Sequence variants of a nanobody designed against a bacterial GyrI-like protein

The target is a bacterial GyrI-like small molecule binding domain protein.

Target sequence: METIVIKLNPELLENPDLDLRYTVPDRIEELSDKKIMDNGYDYLEGQNNPIGIWMKTESAEQNYQFIIDMLKKEMFLENDLSKSAEIYISKSDCDELENCKKVYPL

Starting nanobody, numbered sequentially along the chain: QLQLVESGGGLVQAGGSMRLSCAASGSISNKMMGWHRQAPGKQRELVAAIIGGDTDYDDSVKGRFTISRDNTKNTVYLQMNSLKVEDTAVYYCARITFRYGLKVYWGQGTQVTVSS

Folding the sequences together gives this model.
């Protein structure tokens, strides 16, 4: 299983809501027909407690664009996440974002 | 794997104070850290937790115990004041994560004994 991480910084959100930790991965899992599955969350380095949402999938390179497209089409709890989210990928389990490839925004 | 080593436990009289330290083998600045304790014959229970600037405490220790950390030393502290005999336990440092659900990574523990 490969890794996709969605980084959210509460300071950049229109409506900071901790339920995003659940609603975002749930929606991705639903729309991808479980090709991209929830793998939990944790806090990341940075001010104001940024959050990483880990997703697992067979190929991160083949699936991360699906997430970008979804974020551009849907609002999540009154947030346009395409404006503020960062997306990282790895072929392995990626505990530190500095060791992952940033794929959004470019 | 992040390794956790507790120190600072021992014998203390009721009403006294004690500070526990937990040295981590790597960065803790963005990690949820905690102290748990296990009294004889009881289950291990959360005492205090810290993430960023936010702290949370078990009701039995509020106002007496303070969790803090020094990110430059990768160390977590538990300051225990107004100690009671009921605080006697093995105290464990913990790294808490919500990756893969809830997981807790433990130190080896340090004994705190409060005598009357």
């Amino acid at each position: 299983m490969e890794t996709i991480v969605i980084k959210l910084n509460p300071e950049l959100l229109e409506n900071p809501d901790l339920d995003l930790r659940y609603t975002v991965p749930d929606r991705i899992e639903e729309l991808s027909d479980k090709k991209i599955m929830d793998n939990g969350y944790d806090y990341l380095e940075g001010q104001n407690n940024p959050i990483g949402i880990w997703m697992k999938t067979e190929s991160a390179e083949q699936n991360y664009q699906f997430i970008i497209d979804m974020l551009k089409k849907e609002m999540f709890l009154e947030n346009d996440l395409s404006k503020s989210a960062e997306i990282y990928i790895s072929k392995s389990d990626c505990d530190e974002l500095e060791n992952c490839k940033k794929v959004y925004p470019l | 794997q992040l390794q956790l080593v507790e120190s600072g436990g021992g014998l203390v009289q009721a009403g006294g104070s004690m500070r526990l330290s937990c040295a981590a083998s790597g960065s803790i600045s963005n990690k949820m850290m905690g102290w748990h304790r296990q009294a004889p014959g009881k289950q291990r229970e959360l005492v205090a937790a810290i993430i960023g600037g936010d702290t949370d405490y078990d009701d039995s220790v509020k106002g007496r115990f303070t969790i803090s950390r020094d990110n430059t030393k990768n160390t977590v502290y538990l300051q225990m004041n107004s100690l009671k005999v009921e605080d006697t336990a093995v105290y464990y440092c913990a790294r808490i994560t919500f990756r893969y659900g809830l997981k807790v990574y433990w130190g080896q523990g340090t004994q705190v004994t409060v005598s009357s």

All structures and binding outcomes here come from computation, not measurement.

The first mutant, Y100F, ranks about level with the starting design. In the binder's CDR3, Tyr100 rests against target Asn39 and hydrogen-bonds to target Asp93. Phenylalanine keeps the packing but loses the bond, which suggests that the hydroxyl adds little. The starting sequence remains the working design.

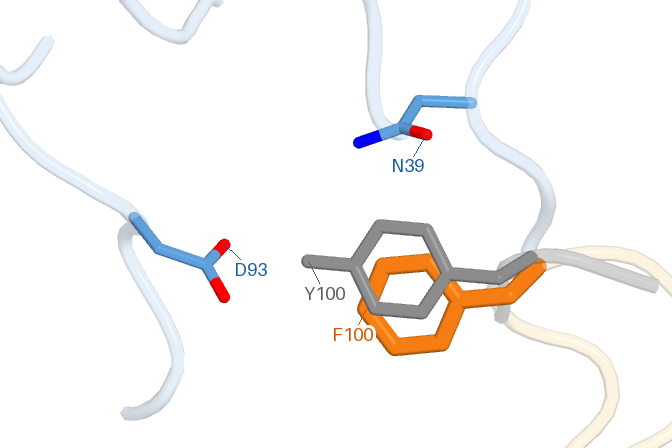
Y100F beside target Asn39 and Asp93, with the old side chain in gray, the new one in orange and target residues in blue. The close-ups each come from a single predicted structure, whose polar contacts are dashed; only those that persist from model to model count as bonds in the text.

Combining I51L with F98Y has no appreciable predicted effect, and neither change is kept. Leu51 in CDR2 lies against target Tyr43, as isoleucine does. Tyr98 in CDR3 preserves the packing of phenylalanine on target Tyr41 and shows a main-chain hydrogen bond to it. Both conservative changes appear to be tolerated.

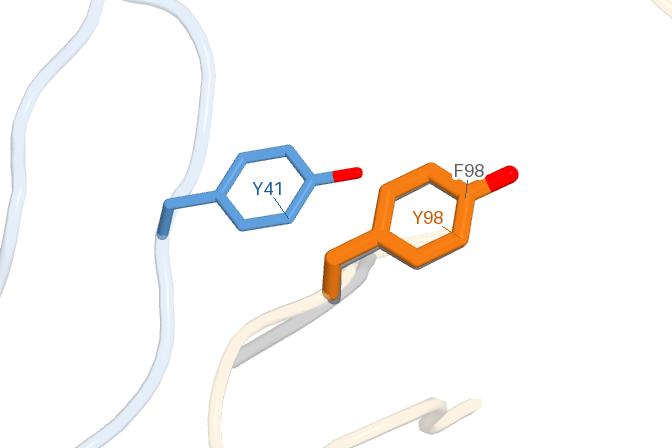
F98Y beside target Tyr41.

The mutant with T97N and F98V ranks far worse and is dropped. In the working design, Thr97 of CDR3 hydrogen-bonds to target Asp42 while Phe98 covers the adjacent Tyr41. The mutant cannot be placed reliably on the target. Valine may be too short to replace the ring, or asparagine may not reproduce the threonine bond.

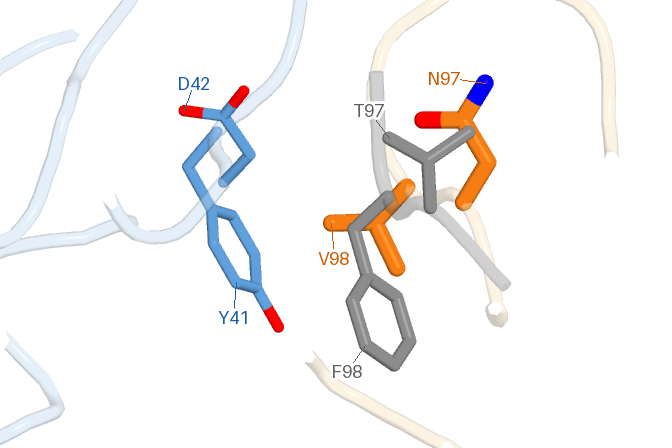
F98V and T97N with target Tyr41 and Asp42.

Together, R95N and Y100K leave the ranking essentially unchanged. Asn95 in CDR3 gives up the arginine's salt bridge to target Asp42, and binder Thr97 loses its bond to the same residue. Lys100 exchanges the tyrosine contacts for salt bridges to target Asp93 and Asp95 and a main-chain bond to Asn39, while binder Arg99 adds contacts with Asn39 and Tyr41. Gains and losses may cancel, and the mutant is not adopted.

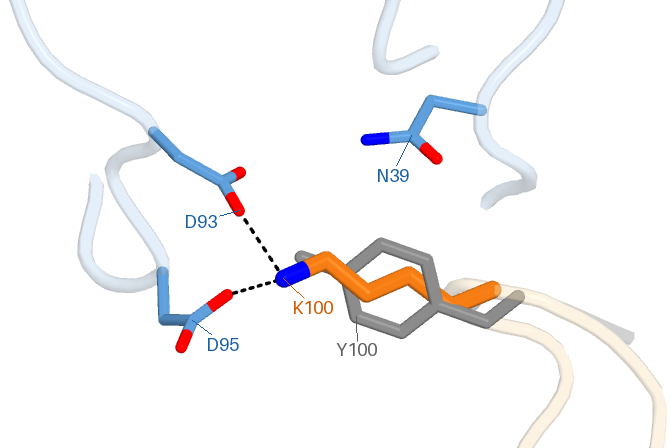
Y100K with target Asn39, Asp93 and Asp95.

R99G with Y100H gives a large predicted loss and is set aside. Arg99 in CDR3 pairs its backbone with target Tyr41, lies against Asp42 and Trp54, and forms salt bridges to Asp93 and Asp95. Glycine removes that side chain and may loosen the loop, while histidine may fall short of the bond from Tyr100 to target Asp93. No dependable binding geometry emerges to test either idea.

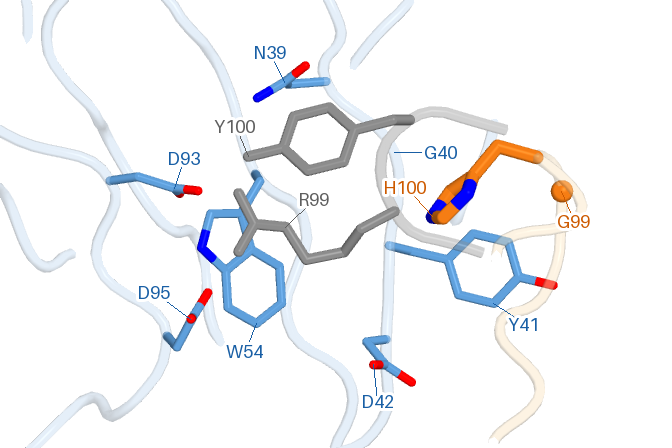
R99G and Y100H, superimposed on the working design's pose, near target Asn39, Tyr41, Asp42, Trp54, Asp93 and Asp95.

For I51V with R99Y, the predicted effect is strongly negative, so the working design stands. Valine shortens the side chain that meets target Tyr43, and tyrosine puts a rigid, neutral ring where the flexible arginine lies against target Trp54. The mutant's position on the target is uncertain, and a poor fit of the ring is only one possible cause.

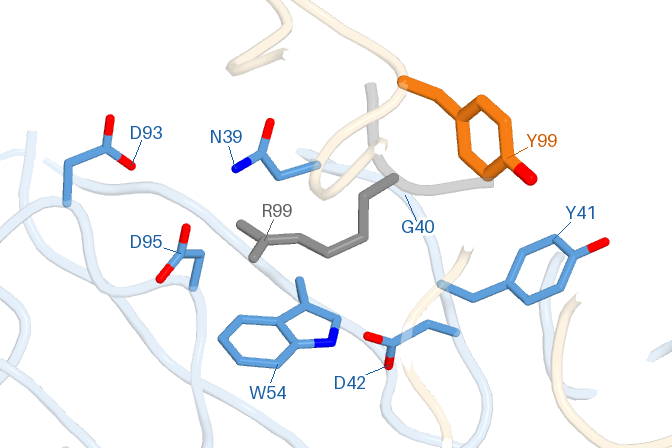
R99Y among target Tyr41, Asp42, Trp54, Asp93 and Asp95.

Pairing T97I with R99Y also ranks far worse and is discarded. Isoleucine lacks the hydroxyl that Thr97 offers to target Asp42, and again no convincing complex is modelled. The recurrence of Tyr99 casts suspicion on it, although neither mutant tests it alone.

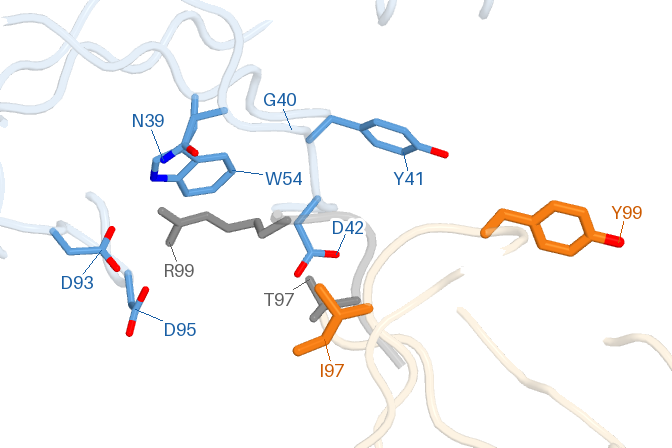
R99Y and T97I, overlaid on the working design's pose, near target Tyr41, Asp42, Trp54, Asp93 and Asp95.

The N30I mutant is predicted to bind far worse and is not retained. Asn30 in CDR1 hydrogen-bonds to the backbone of target Tyr43 and nestles against Leu44 and Glu45, where a strand runs into a loop. With isoleucine the binder has no well-defined placement. A branched, nonpolar side chain may be the wrong shape so close to the target's main chain.

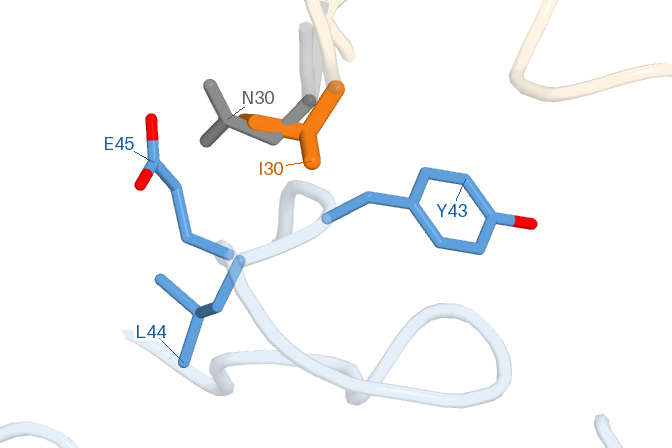
N30I with target Tyr43, Leu44 and Glu45.

R99L yields a predicted gain, and this mutant becomes the working design. Leucine keeps the main-chain bond to target Tyr41 and packs against Trp54 and Asp95, while the arginine's salt bridges and its contact with Asp42 disappear. Binder Tyr100 also settles against target Asp93 and Asp95. Despite its acidic surroundings, position 99 seems to benefit more from a compact hydrophobic fit against the tryptophan than from a charge.

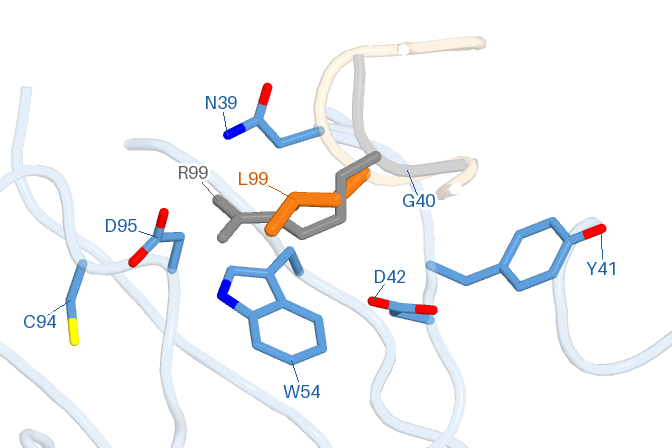
R99L among target Asn39, Tyr41, Asp42, Trp54 and Asp95.

On this background, G52S with F98K ranks far worse and goes no further. Gly52 in CDR2 only grazes target Asn49, whereas Phe98 engages target Tyr41 through both packing and a backbone bond. Lysine removes the aromatic surface, and serine may crowd or reshape CDR2. Either could be responsible, and the modelled complex is too uncertain to show new contacts.

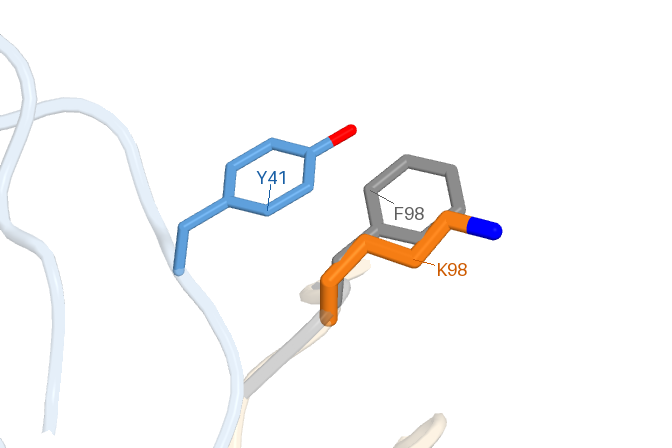
F98K beside target Tyr41.

The predicted effect of N30G with I51L is positive, and both changes are carried forward. Before the change, Asn30 packs against target Leu44 and bonds to the backbone of Leu44 and Gly46; glycine merely skims Tyr43, Leu44 and Glu45. Leu51 keeps the contact with target Tyr43 and extends to Asn49. At target Glu45, binder Ser29 gains packing as Ser27 loses a hydrogen bond. Glycine may let CDR1 settle differently and leucine may cover more surface, but their contributions cannot be separated.

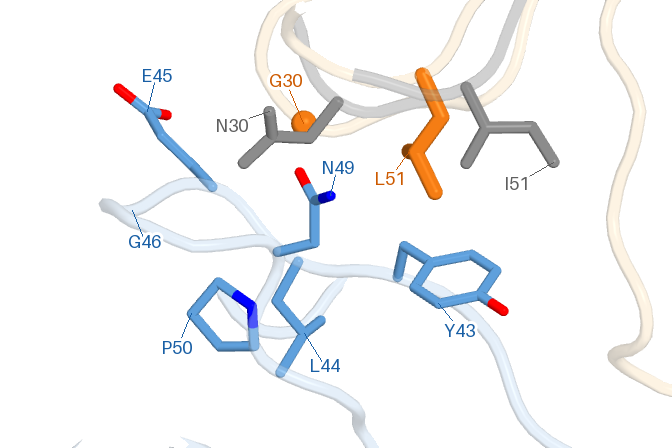
N30G and I51L with target Tyr43, Leu44, Glu45, Gly46 and Asn49.

G52T together with L99Y produces a large predicted loss, leaving the working design as it is. Leu99 fits among target Asn39, Trp54 and Asp95, and Gly52 lies at the margin of Asn49. The mutant finds no reliable orientation. As before, the tyrosine ring may be too bulky, or position 52 may not accommodate a side chain.

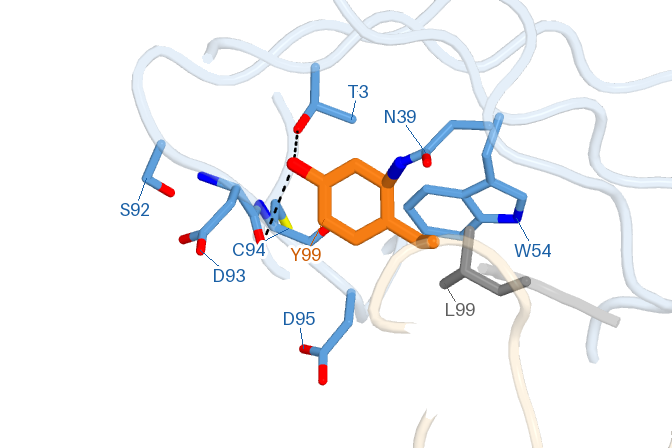
L99Y among target Asn39, Trp54, Asp93 and Asp95.

With T97N and L99F, the nanobody is predicted to bind far worse, and the pair is rejected. The changes affect the threonine that bonds to target Asp42 and the leucine beside Trp54, and the new contacts cannot be read with confidence. The result fits a poor tolerance of rings at position 99, but Asn97 also appears in an earlier large loss.

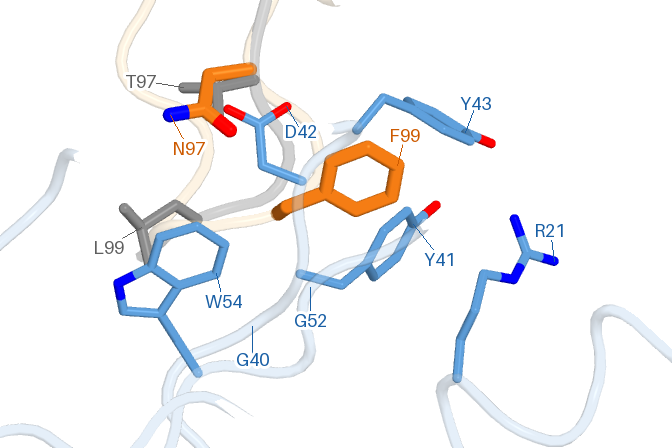
L99F and T97N, mapped onto the working design's pose, near target Tyr41, Asp42, Tyr43 and Trp54.

The mutant carrying S29N and Y100K ranks better and takes over as the working design. Asn29 in CDR1 retains the serine's packing against target Glu45 and adds a hydrogen bond to it. Lys100 preserves the main-chain bond to target Asn39 and trades the tyrosine's packing and Asp93 hydrogen bond for salt bridges to Asp93 and Asp95. A flexible cation plausibly suits this acidic loop, now with binder Arg95 still in place, though either change could account for the gain.

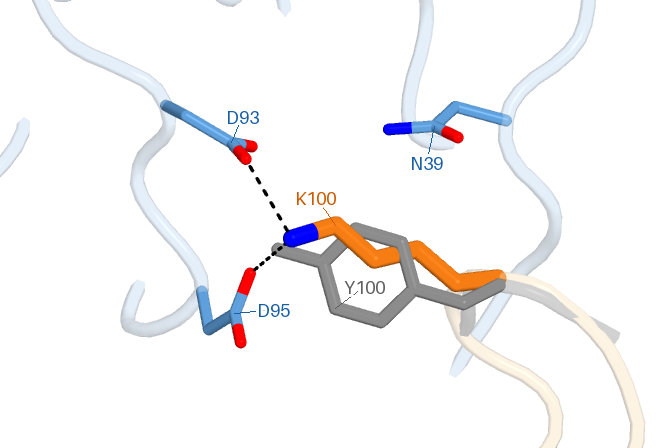
Y100K near target Asn39, Asp93 and Asp95.

L51I with D54Q gives a predicted loss and is not kept. Ile51 still meets target Tyr43 but no longer reaches Asn49, and Gln54 only brushes Asn49 where aspartate forms a hydrogen bond. Binder Met32 also loses its packing against target Tyr43. Both CDR2 changes loosen the hold on Asn49, a likely reason for the decline.

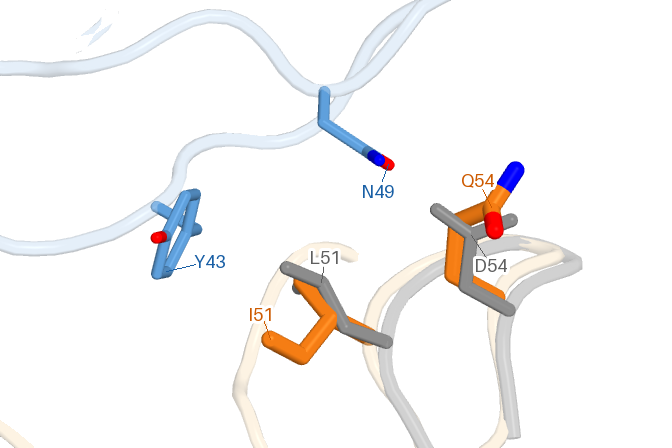
L51I and D54Q with target Tyr43 and Asn49.

Introducing G30F and K31H has a strongly negative predicted effect, and neither is adopted. Phe30 packs against target Leu44 and Glu45 more fully than glycine, but binder Asn29 loses its contacts with Glu45, and Met32 parts from target Tyr43. His31 lacks even the lysine's marginal contact with target Glu96. The large ring may push its CDR1 neighbours away, although the lost positive charge could also matter.

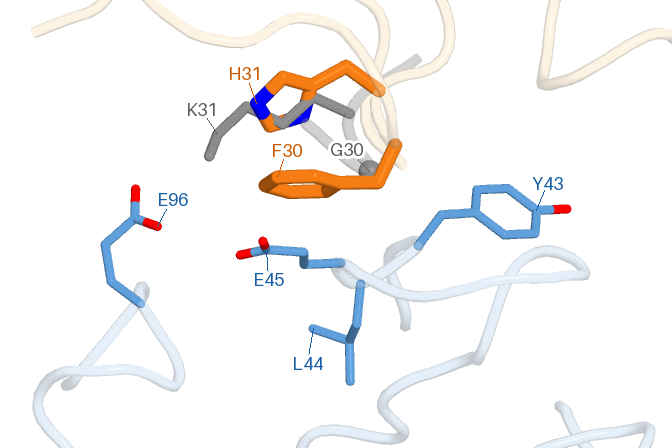
G30F and K31H with target Tyr43, Leu44, Glu45 and Glu96.

The R95L mutant ranks far worse, so arginine stays. Leu95 makes no persistent contact in place of the salt bridge to target Asp42, which pairs with binder Lys31 instead. Binder Met32, Leu51 and Lys100 lose contacts with target Tyr43, Asn49 and Asp95, respectively. Arg95 may therefore help position all three loops. The neutral result with R95N could reflect compensation by the accompanying Y100K, or better tolerance of a polar replacement.

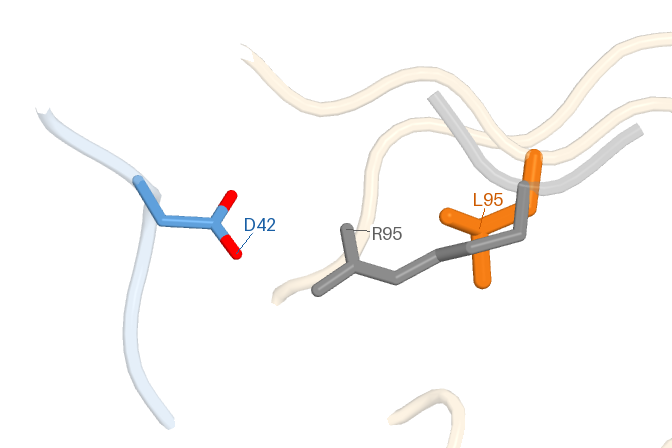
R95L beside target Asp42.

The best design of the series carries S29N, N30G, I51L, R99L and Y100K. It ranks far better than the start, and its interface is predicted with moderate confidence.

Final sequence: QLQLVESGGGLVQAGGSMRLSCAASGSINGKMMGWHRQAPGKQRELVAAILGGDTDYDDSVKGRFTISRDNTKNTVYLQMNSLKVEDTAVYYCARITFLKGLKVYWGQGTQVTVSS

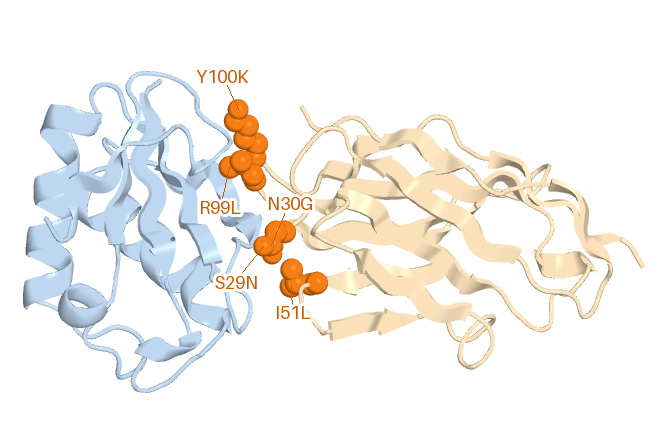
The final complex, with the target in pale blue, the binder in pale orange and side chains that differ from the start as orange spheres.

The predictions favor a CDR3 that pairs its backbone with the target strand at Asn39 and Tyr41 and meets the nearby acids with well-placed polar groups. Binder Arg95 and Thr97 supply a charge and a hydrogen bond to target Asp42, and Lys100 reaches target Asp93 and Asp95. Between them, the preferred residues are an aromatic at position 98, against target Tyr41, and a medium-sized aliphatic at 99, against Trp54. In the other loops, the favored combination is a hydrogen-bond donor at 29 for target Glu45, glycine at 30, hydrophobic Met32 and Leu51 on target Tyr43, and Asp54 bonded to target Asn49.

The clearest changes to avoid, each a large predicted loss on its own, are isoleucine at binder position 30 and leucine at 95. Rings or glycine at 99, phenylalanine at 30, nonaromatic residues at 98, and replacements for Gly52, Asp54 or Thr97 also accompany predicted losses, but only in double mutants, so their individual costs remain uncertain.